The target is a four helix bundle protein from the Bacteroidota/Chlorobiota group.

Target sequence: MSLQNTFVQRTKLFVINVIKLYKELPNTTEAQIIGRQWVRCSSSVGANYRAACRARSQKEFSAKLSIVAEEADESIFWMEILIGVEIMSMEKLNYVFKEARKF

Starting antibody Fv (each chain numbered sequentially, with H: for heavy, L: for light and no prefix for the target): VH: EVQLLESGGGVVQPGGSLRLSCAASGFTFSNHDMNWVRQAPGRGLEWVSAIDFVTDITYYADSVKGRFTISRDNSKNTLYLQMNSLRAEDTAVYYCAKDLQGENVTNPEENEEYWGQGTLVTVSS VL: DIVMTQSPLSLPVTPGEPASISCRSSQSLSEYEFFTDLDWYLQKPGQSPQLLIYLVSIRASGVPDRFSGSGSGTDFTLKISRVEAEDVGVYYCMQDLQAPLTFGQGTRLEIK

Modelled complex:
Amino acid sequence: MSLQNTFVQRTKLFVINVIKLYKELPNTTEAQIIGRQWVRCSSSVGANYRAACRARSQKEFSAKLSIVAEEADESIFWMEILIGVEIMSMEKLNYVFKEARKF
Amino acid sequence: EVQLLESGGGVVQPGGSLRLSCAASGFTFSNHDMNWVRQAPGRGLEWVSAIDFVTDITYYADSVKGRFTISRDNSKNTLYLQMNSLRAEDTAVYYCAKDLQGENVTNPEENEEYWGQGTLVTVSS
Amino acid sequence: DIVMTQSPLSLPVTPGEPASISCRSSQSLSEYEFFTDLDWYLQKPGQSPQLLIYLVSIRASGVPDRFSGSGSGTDFTLKISRVEAEDVGVYYCMQDLQAPLTFGQGTRLEIK
């Protein structure tokens, strides 16, 4: 797919922006625990999308994209937790949330 | 200071073509989604087209799809709208807008939405 | 397409009194607990539109706190606690959940 390469760059930018926001989290135990889970699943979005672009079959491609979708949904969950516990605001998370929704 | 200046509007006959330009300054042009929105005289706002800053994927309202083409030249900080097969219902003020769909974390100082002053396109016989 | 319907379309107000504008979407804009893609714009006479409120309730930079937004699902409200002369213009709601982006038909706020 001609668009696969552009989405590799899009998912990479997403991970970079999540990590930039992670650096803004307070150095409290709860923020750091939540933030590490958030970075883990968000990084997995980028890594698995890149792996999907190298799939050797349609079945492998679809399986990798399913993982991308699951990890993106998990990233959304952690963003909702960060808002719900008032550690980070909707304003700060708006861009990365909208990107995660597209994956 | 962010500035968006539209140009290229004018009077054209039905079936004609125009190319609108939007000259941008005061922000990193290549890092922001750009949009065209139009407003017919005495009417409300209608979204026309967008271009995604990461992928250059383009989007169009059904009313203009196949006739209008959005593009940009990052080296000139300029957004374009090529309008072909113009119809009377395309008569409107055309605005360009930066970041219509929200903030970009990459350059947080530049994450505010801005609109140009608009350029009038009149399609009449 | 998501249709956005505003009421009232014309809103004469005495200065100093509150104003309220309703916006209804043809389908829910609330996909998640947060991040409902509903924005409000003001177009003052002779000017370009300007963003007032995004994500239902967050005021854009420089917007006075007399403006507030609320709502969820399909029903949204913009409130002005005390209308001032500078608030005159046409107010639009907009959804950016999905393309095509769509605006309400506008509410013209005027001073009595």

The structures and effects described here are a model's predictions, plausible but not verified by measurement.

## Mutant 1: CDR-H2 and CDR-H3

What H:T55D and H:Q101N do to predicted binding is leave it about as it is. H:D55 still lies against T6 and adds a salt bridge to R10, while H:D52 gains one to K102. The shorter H:N101, however, loses the backbone hydrogen bond to K98 and only grazes the target. Gain and loss may cancel, and the starting design remains our reference.

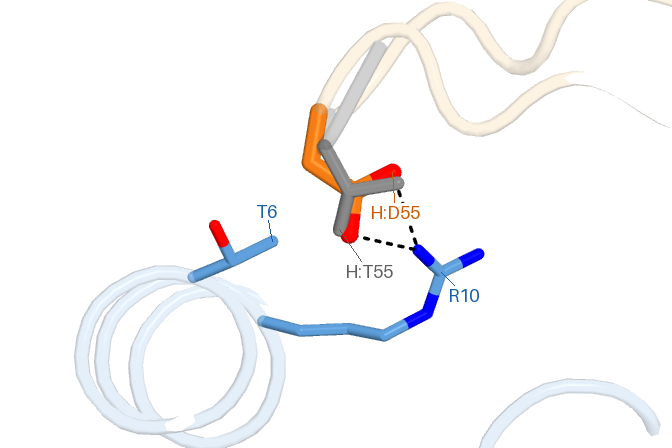
H:T55D beside T6 and R10, with the old side chain gray, the new one orange and target residues blue. Throughout, dashed lines are the polar contacts of just the one model drawn; the text follows the consensus of the predictions, so the two can differ.

## Mutant 2: Three loops and the light framework

The combination of H:I57V, L:F35M, L:Y54N and L:I58F is predicted to be strongly unfavorable for binding. No reliable pose emerges, so we have only the old contacts to go on. H:I57 touches L3, L:I58 covers M90 and E91, and framework residue L:Y54 brushes E91. L:F35, in CDR-L1, sits among I83, M90, L93, N94 and F97. A flexible methionine may fill that largely hydrophobic patch poorly, though any of the mutations could contribute.

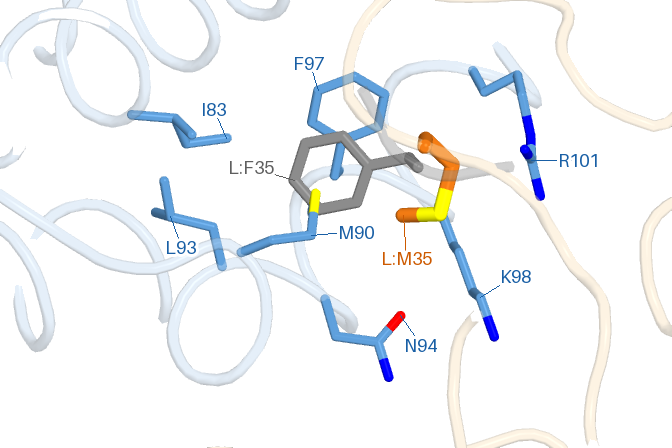
L:F35M with target residues I83, M90, L93, N94 and F97.

## Mutant 3: CDR-H2 and CDR-L1

If H:T55L and L:E31D are introduced, binding is expected to weaken. Leucine rests on T6 just as threonine does, and the acid at L:31 scarcely reaches R101 at either length. The contacts do not explain the loss.

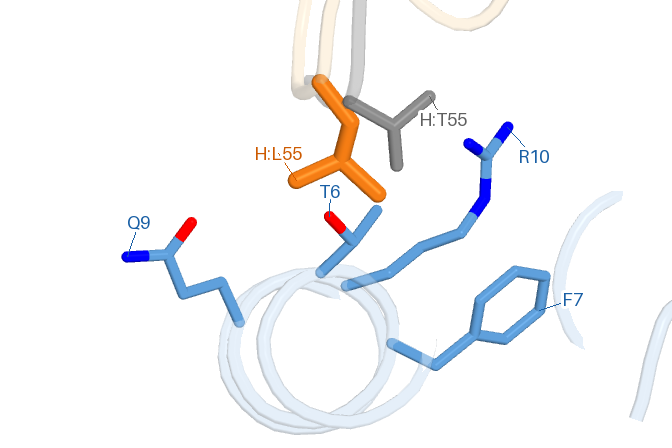
H:T55L near T6, F7, Q9 and R10.

## Mutant 4: Across the light-chain loops

Swapped into the reference, L:F35Y, L:L55F, L:D96Y and L:L97I severely impair predicted binding, and the complex cannot be placed with confidence. In the reference, L:F35 and L:L55 both contact M90 and N94, so enlarging them together may crowd that surface. Tyrosine at L:96 also removes the charge that pairs with K98, whereas L:L97 has only a glancing contact with R101 to lose.

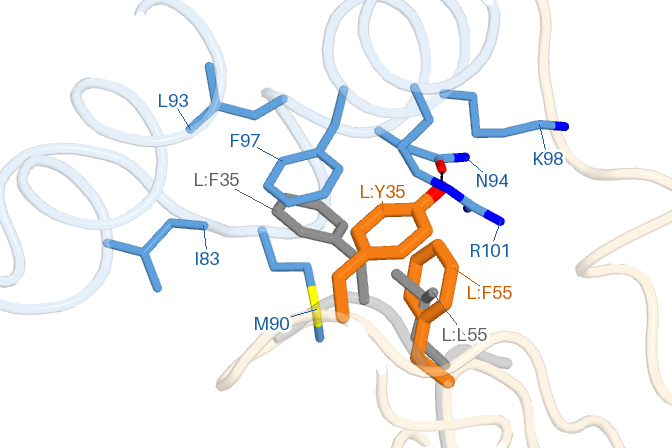
L:F35Y and L:L55F with I83, M90, N94, F97 and K98.

## Mutant 5: CDR-H2 and the light framework

The binder with H:F53I and L:Y54W roughly matches the reference in modelled binding. Isoleucine gives up the contact that H:F53 makes with Y95, while the larger tryptophan turns a marginal approach to E91 into packing against E91 and N94. L:Y32 also comes off R101. This looks like an even trade, and we keep the reference.

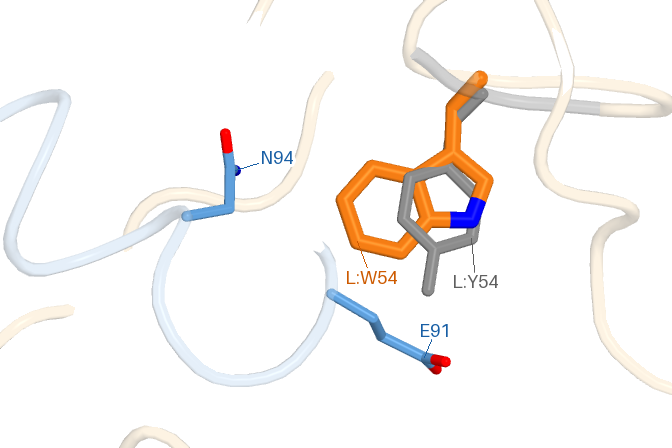
L:Y54W beside E91 and N94.

## Mutant 6: Larger side chains on both chains

The binder with H:V105F, L:F35Y, L:I58F and L:L97R should, by prediction, bind less tightly than the reference. H:F105 keeps N17 and L21 and adds Y95, but L:F58 loses E91. L:Y35 leaves I83 and L93, hydrogen-bonds to N94 and leans on K98 and R101, while the salt bridge from L:D37 to K98 breaks. The hydroxyl may be drawing the ring out of its hydrophobic seat. L:R97 also puts a positive charge near R101, probably a further cost.

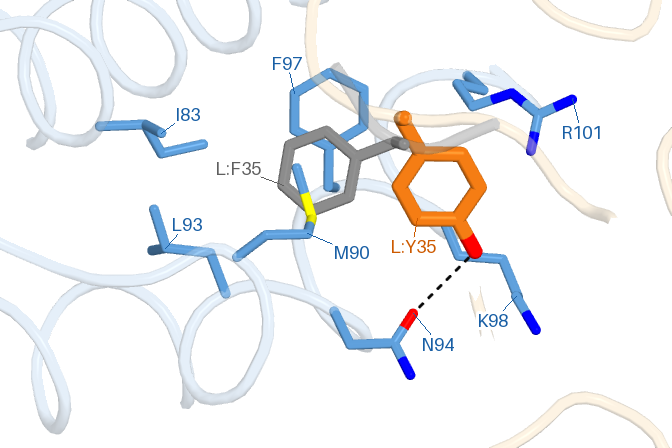
L:F35Y among I83, M90, L93, N94, F97, K98 and R101.

## Mutant 7: CDR-H3 with H:54

What H:V54I, H:Q101N, H:E103M and H:T106L do to predicted binding is strengthen it. H:I54 keeps R10 and extends to L13. H:M103 reaches L13 too, replacing a glutamate that hardly engages N94 and Y95. H:L106 lies against K20 and E24, whereas threonine only skims N17 and K20. H:N101 trades the backbone hydrogen bond to K98 for packing against N94 and Y95.

Better nonpolar coverage of the helix bearing L13 is a likely explanation, although no single mutation can take the credit. All four carry forward into the new reference.

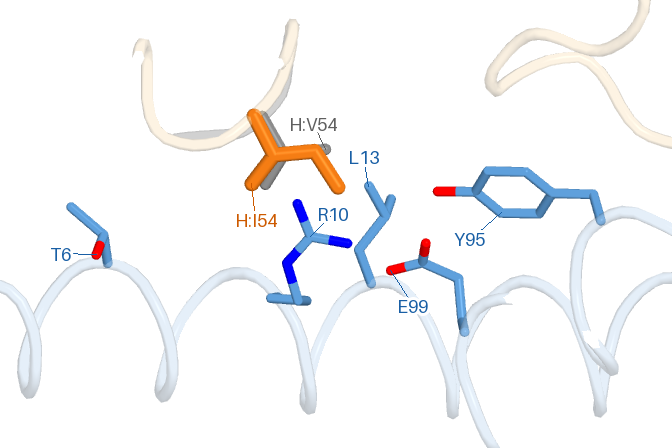
H:V54I with T6, R10, L13, Y95 and E99.

## Mutant 8: Two leucines

The pair H:L106T and L:L55M is computed to be unfavorable for binding. Restoring threonine loosens the contact with K20 and E24. In CDR-L2, L:M55 moves from M90 and N94 to F97 and K98, and L:F35 also leaves M90 and N94 while picking up M79. L:F34 gains G84 and a backbone hydrogen bond to E80, apparently too little to compensate. Either mutation could be responsible, so both leucines stay.

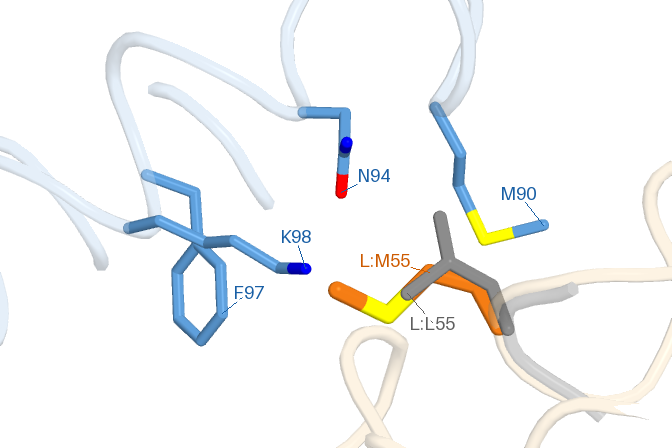
L:L55M with M90, N94, F97 and K98.

## Mutant 9: Heavy loops and CDR-L1

If H:I57T, H:V105P, L:E31N and L:F34Y are introduced, modelled binding weakens. H:T57 lets go of L3, H:P105 loses L21, and L:N31 drops the faint contact with R101. H:M103 and H:L106 also come away from L13, K20 and E24, which suggests that proline reshapes CDR-H3. L:Y34 keeps the phenylalanine's contacts with E80, I83 and M90.

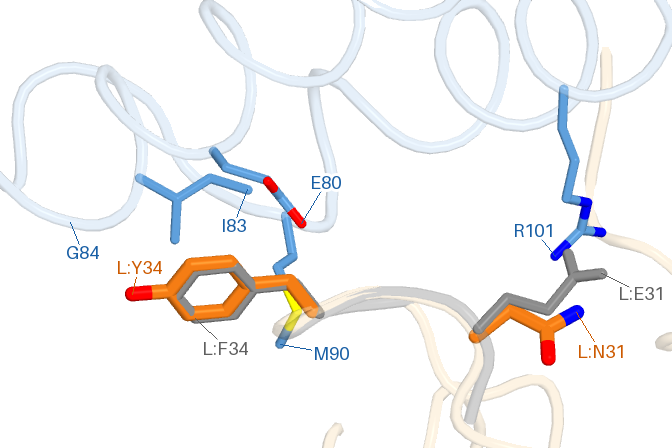
L:F34Y and L:E31N with E80, I83, G84, M90 and R101.

## Mutant 10: Two aspartates and their neighbors

Swapped into the reference, H:D52N, H:I54T, L:F35L and L:D37F sharply reduce predicted binding, leaving no trustworthy pose. In the reference, H:D52 pairs with R10 and L:D37 with K98 and R101, and neutral replacements cannot make those salt bridges. The other mutations shrink the side chains facing R10 and L13 and the patch around I83 and F97. Lost charge pairing and lost packing are both plausible causes.

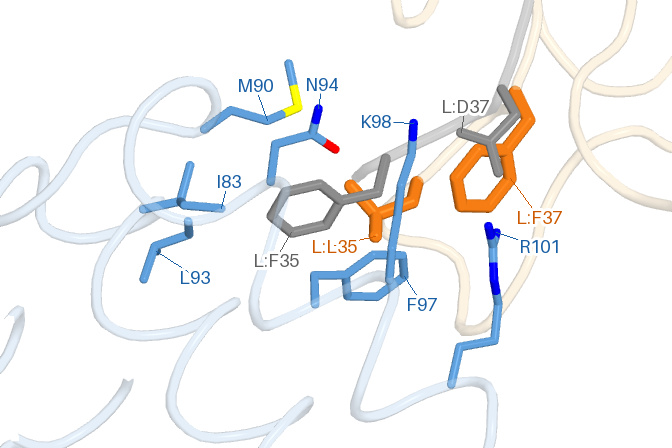
L:F35L and L:D37F laid onto the reference's pose, with I83, M90, F97, K98 and R101.

## Mutant 11: CDR-H3 and CDR-L2

The binder with H:N101G and L:I58L underperforms the reference in predicted binding. L:L58 covers M90 and E91 as isoleucine does. H:G101 recovers the backbone hydrogen bond to K98 but has no side chain to set against N94 and Y95. H:F53 also loses Y95, H:M103 loses L13 and H:V105 loses L21, perhaps because glycine lets the loop shift.

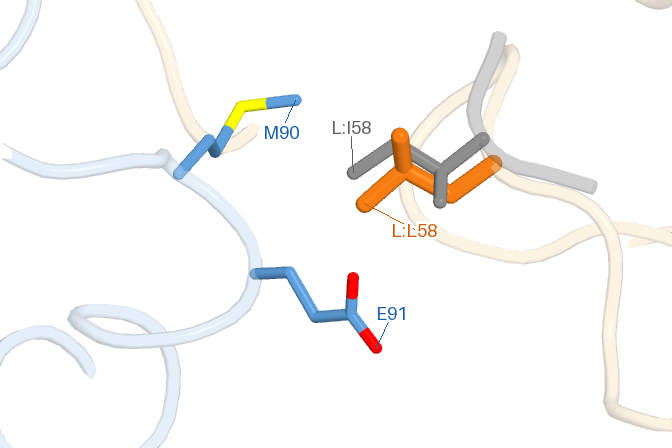
L:I58L beside M90 and E91.

## Mutant 12: Glycine and proline together

The binder with H:N101G, H:V105P, L:F34Y and L:I58V is expected to bind about as tightly as the reference. H:G101 again trades packing for the bond to K98, H:P105 makes no lasting contact, H:M103 loses L13 and H:L106 loses E24. On the light chain, L:Y34 keeps the old ring's partners, L:V58 holds E91 but not M90, and L:Y54 settles against E91. The contacts do not readily explain a tie after so much lost packing. The reference is unchanged.

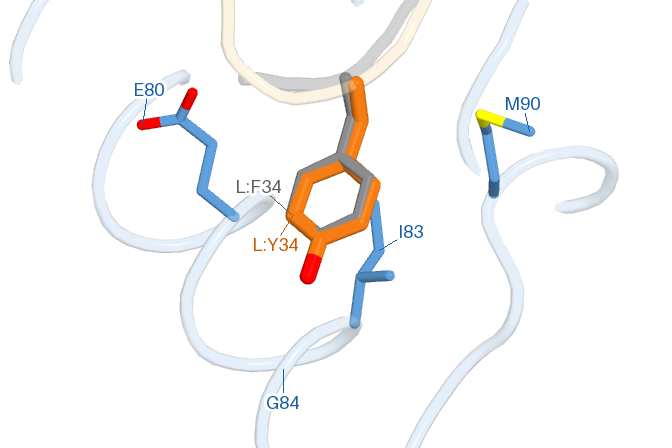
L:F34Y with E80, I83, G84 and M90.

## Mutant 13: Valines and a proline

What H:I54V, H:T55V, H:V105P and L:F34V do to computed binding is weaken it greatly. Without a dependable pose, we can only infer why. Valine at L:34 removes the ring that spans E80, I83 and M90, and at H:54 it probably falls short of L13. H:T55V removes a hydroxyl near T6, and proline may disturb the packing against N17, L21 and Y95.

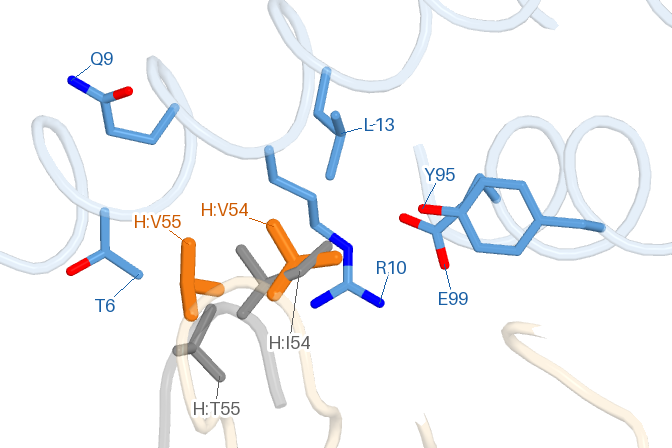
H:I54V and H:T55V with T6, Q9, R10, L13, Y95 and E99.

## Mutant 14: CDR-L1 and CDR-L2

The pair L:F34Y and L:S57V is predicted to be favorable for binding. Tyrosine preserves the contacts with E80, I83 and M90, and L:V57 just reaches M90, where serine makes no consistent contact. H:L106 meanwhile loses K20. A little more nonpolar surface near M90 may help, but the contacts hardly account for the gain. L:F34Y is never tested alone, so we cannot divide the credit. Both mutations enter the reference.

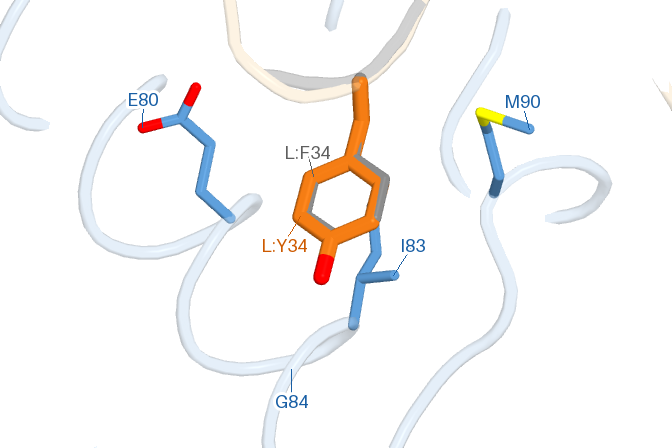
L:F34Y beside target residues E80, I83, G84 and M90.

## Mutant 15: CDR-H3 with L:31

If H:N101L, H:M103Q, H:V105P and L:E31M are introduced, binding is predicted to weaken. In the current reference, H:N101 contacts N94 and Y95 and hydrogen-bonds to the Y95 backbone, whereas leucine merely brushes K98. The more polar H:Q103 gives up packing against L13 and Y95, H:P105 retains only Y95, and L:M31 loses the slight contact with R101. H:F53 and H:L106 also leave Y95 and E24, respectively. CDR-H3 seems to be peeling away, and we keep none of these mutations.

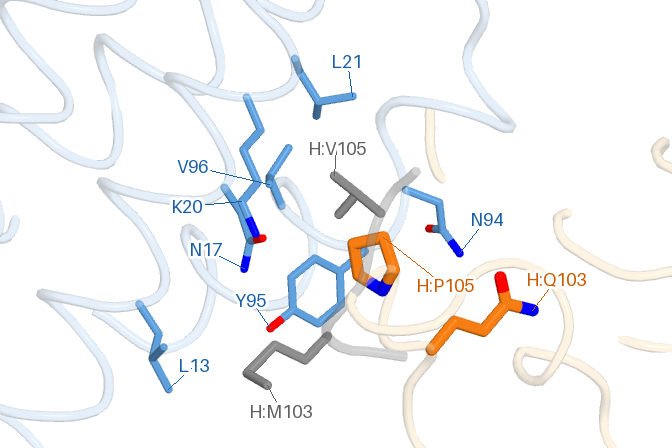
H:V105P and H:M103Q with L13, N17, L21, N94 and Y95.

## What the target wants

The best design is mutant 14, which carries H:V54I, H:Q101N, H:E103M, H:T106L, L:F34Y and L:S57V. It is predicted to bind far better than the start, with moderate confidence in the modelled interface.

Final sequence: VH: EVQLLESGGGVVQPGGSLRLSCAASGFTFSNHDMNWVRQAPGRGLEWVSAIDFITDITYYADSVKGRFTISRDNSKNTLYLQMNSLRAEDTAVYYCAKDLNGMNVLNPEENEEYWGQGTLVTVSS VL: DIVMTQSPLSLPVTPGEPASISCRSSQSLSEYEYFTDLDWYLQKPGQSPQLLIYLVVIRASGVPDRFSGSGSGTDFTLKISRVEAEDVGVYYCMQDLQAPLTFGQGTRLEIK

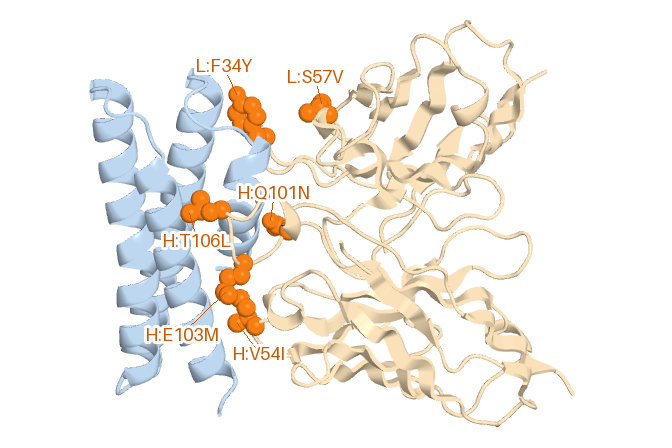
The final complex, with the target pale blue, the binder pale orange and side chains that differ from the start as orange spheres.

On the light chain, the predictions favor aromatic rings over the target's hydrophobic surface: L:Y32 on I76 and F97, tyrosine or phenylalanine at L:34 on E80, I83 and M90, and L:F35 among I83, M90, L93 and F97. Aliphatic L:L55 and L:I58 complete the cover around M90.

On the heavy chain, they favor nonpolar side chains along the helix from R10 to E24: H:I54 and H:M103 at L13, H:V105 at N17 and L21, and H:L106 at E24. Alongside these, asparagine at H:101 suits N94 and Y95. The target's basic residues are met by acids, with H:D52 facing R10 and K102, and L:D37 facing K98 and R101.

The predictions argue against replacing L:F35 or L:L55, neutralizing those aspartates, or placing a positive charge beside R101. Mutants with glycine at H:101 or proline at H:105 at best tie with their reference. Every mutant combines several changes, so these preferences are firmer as a pattern than at any single position.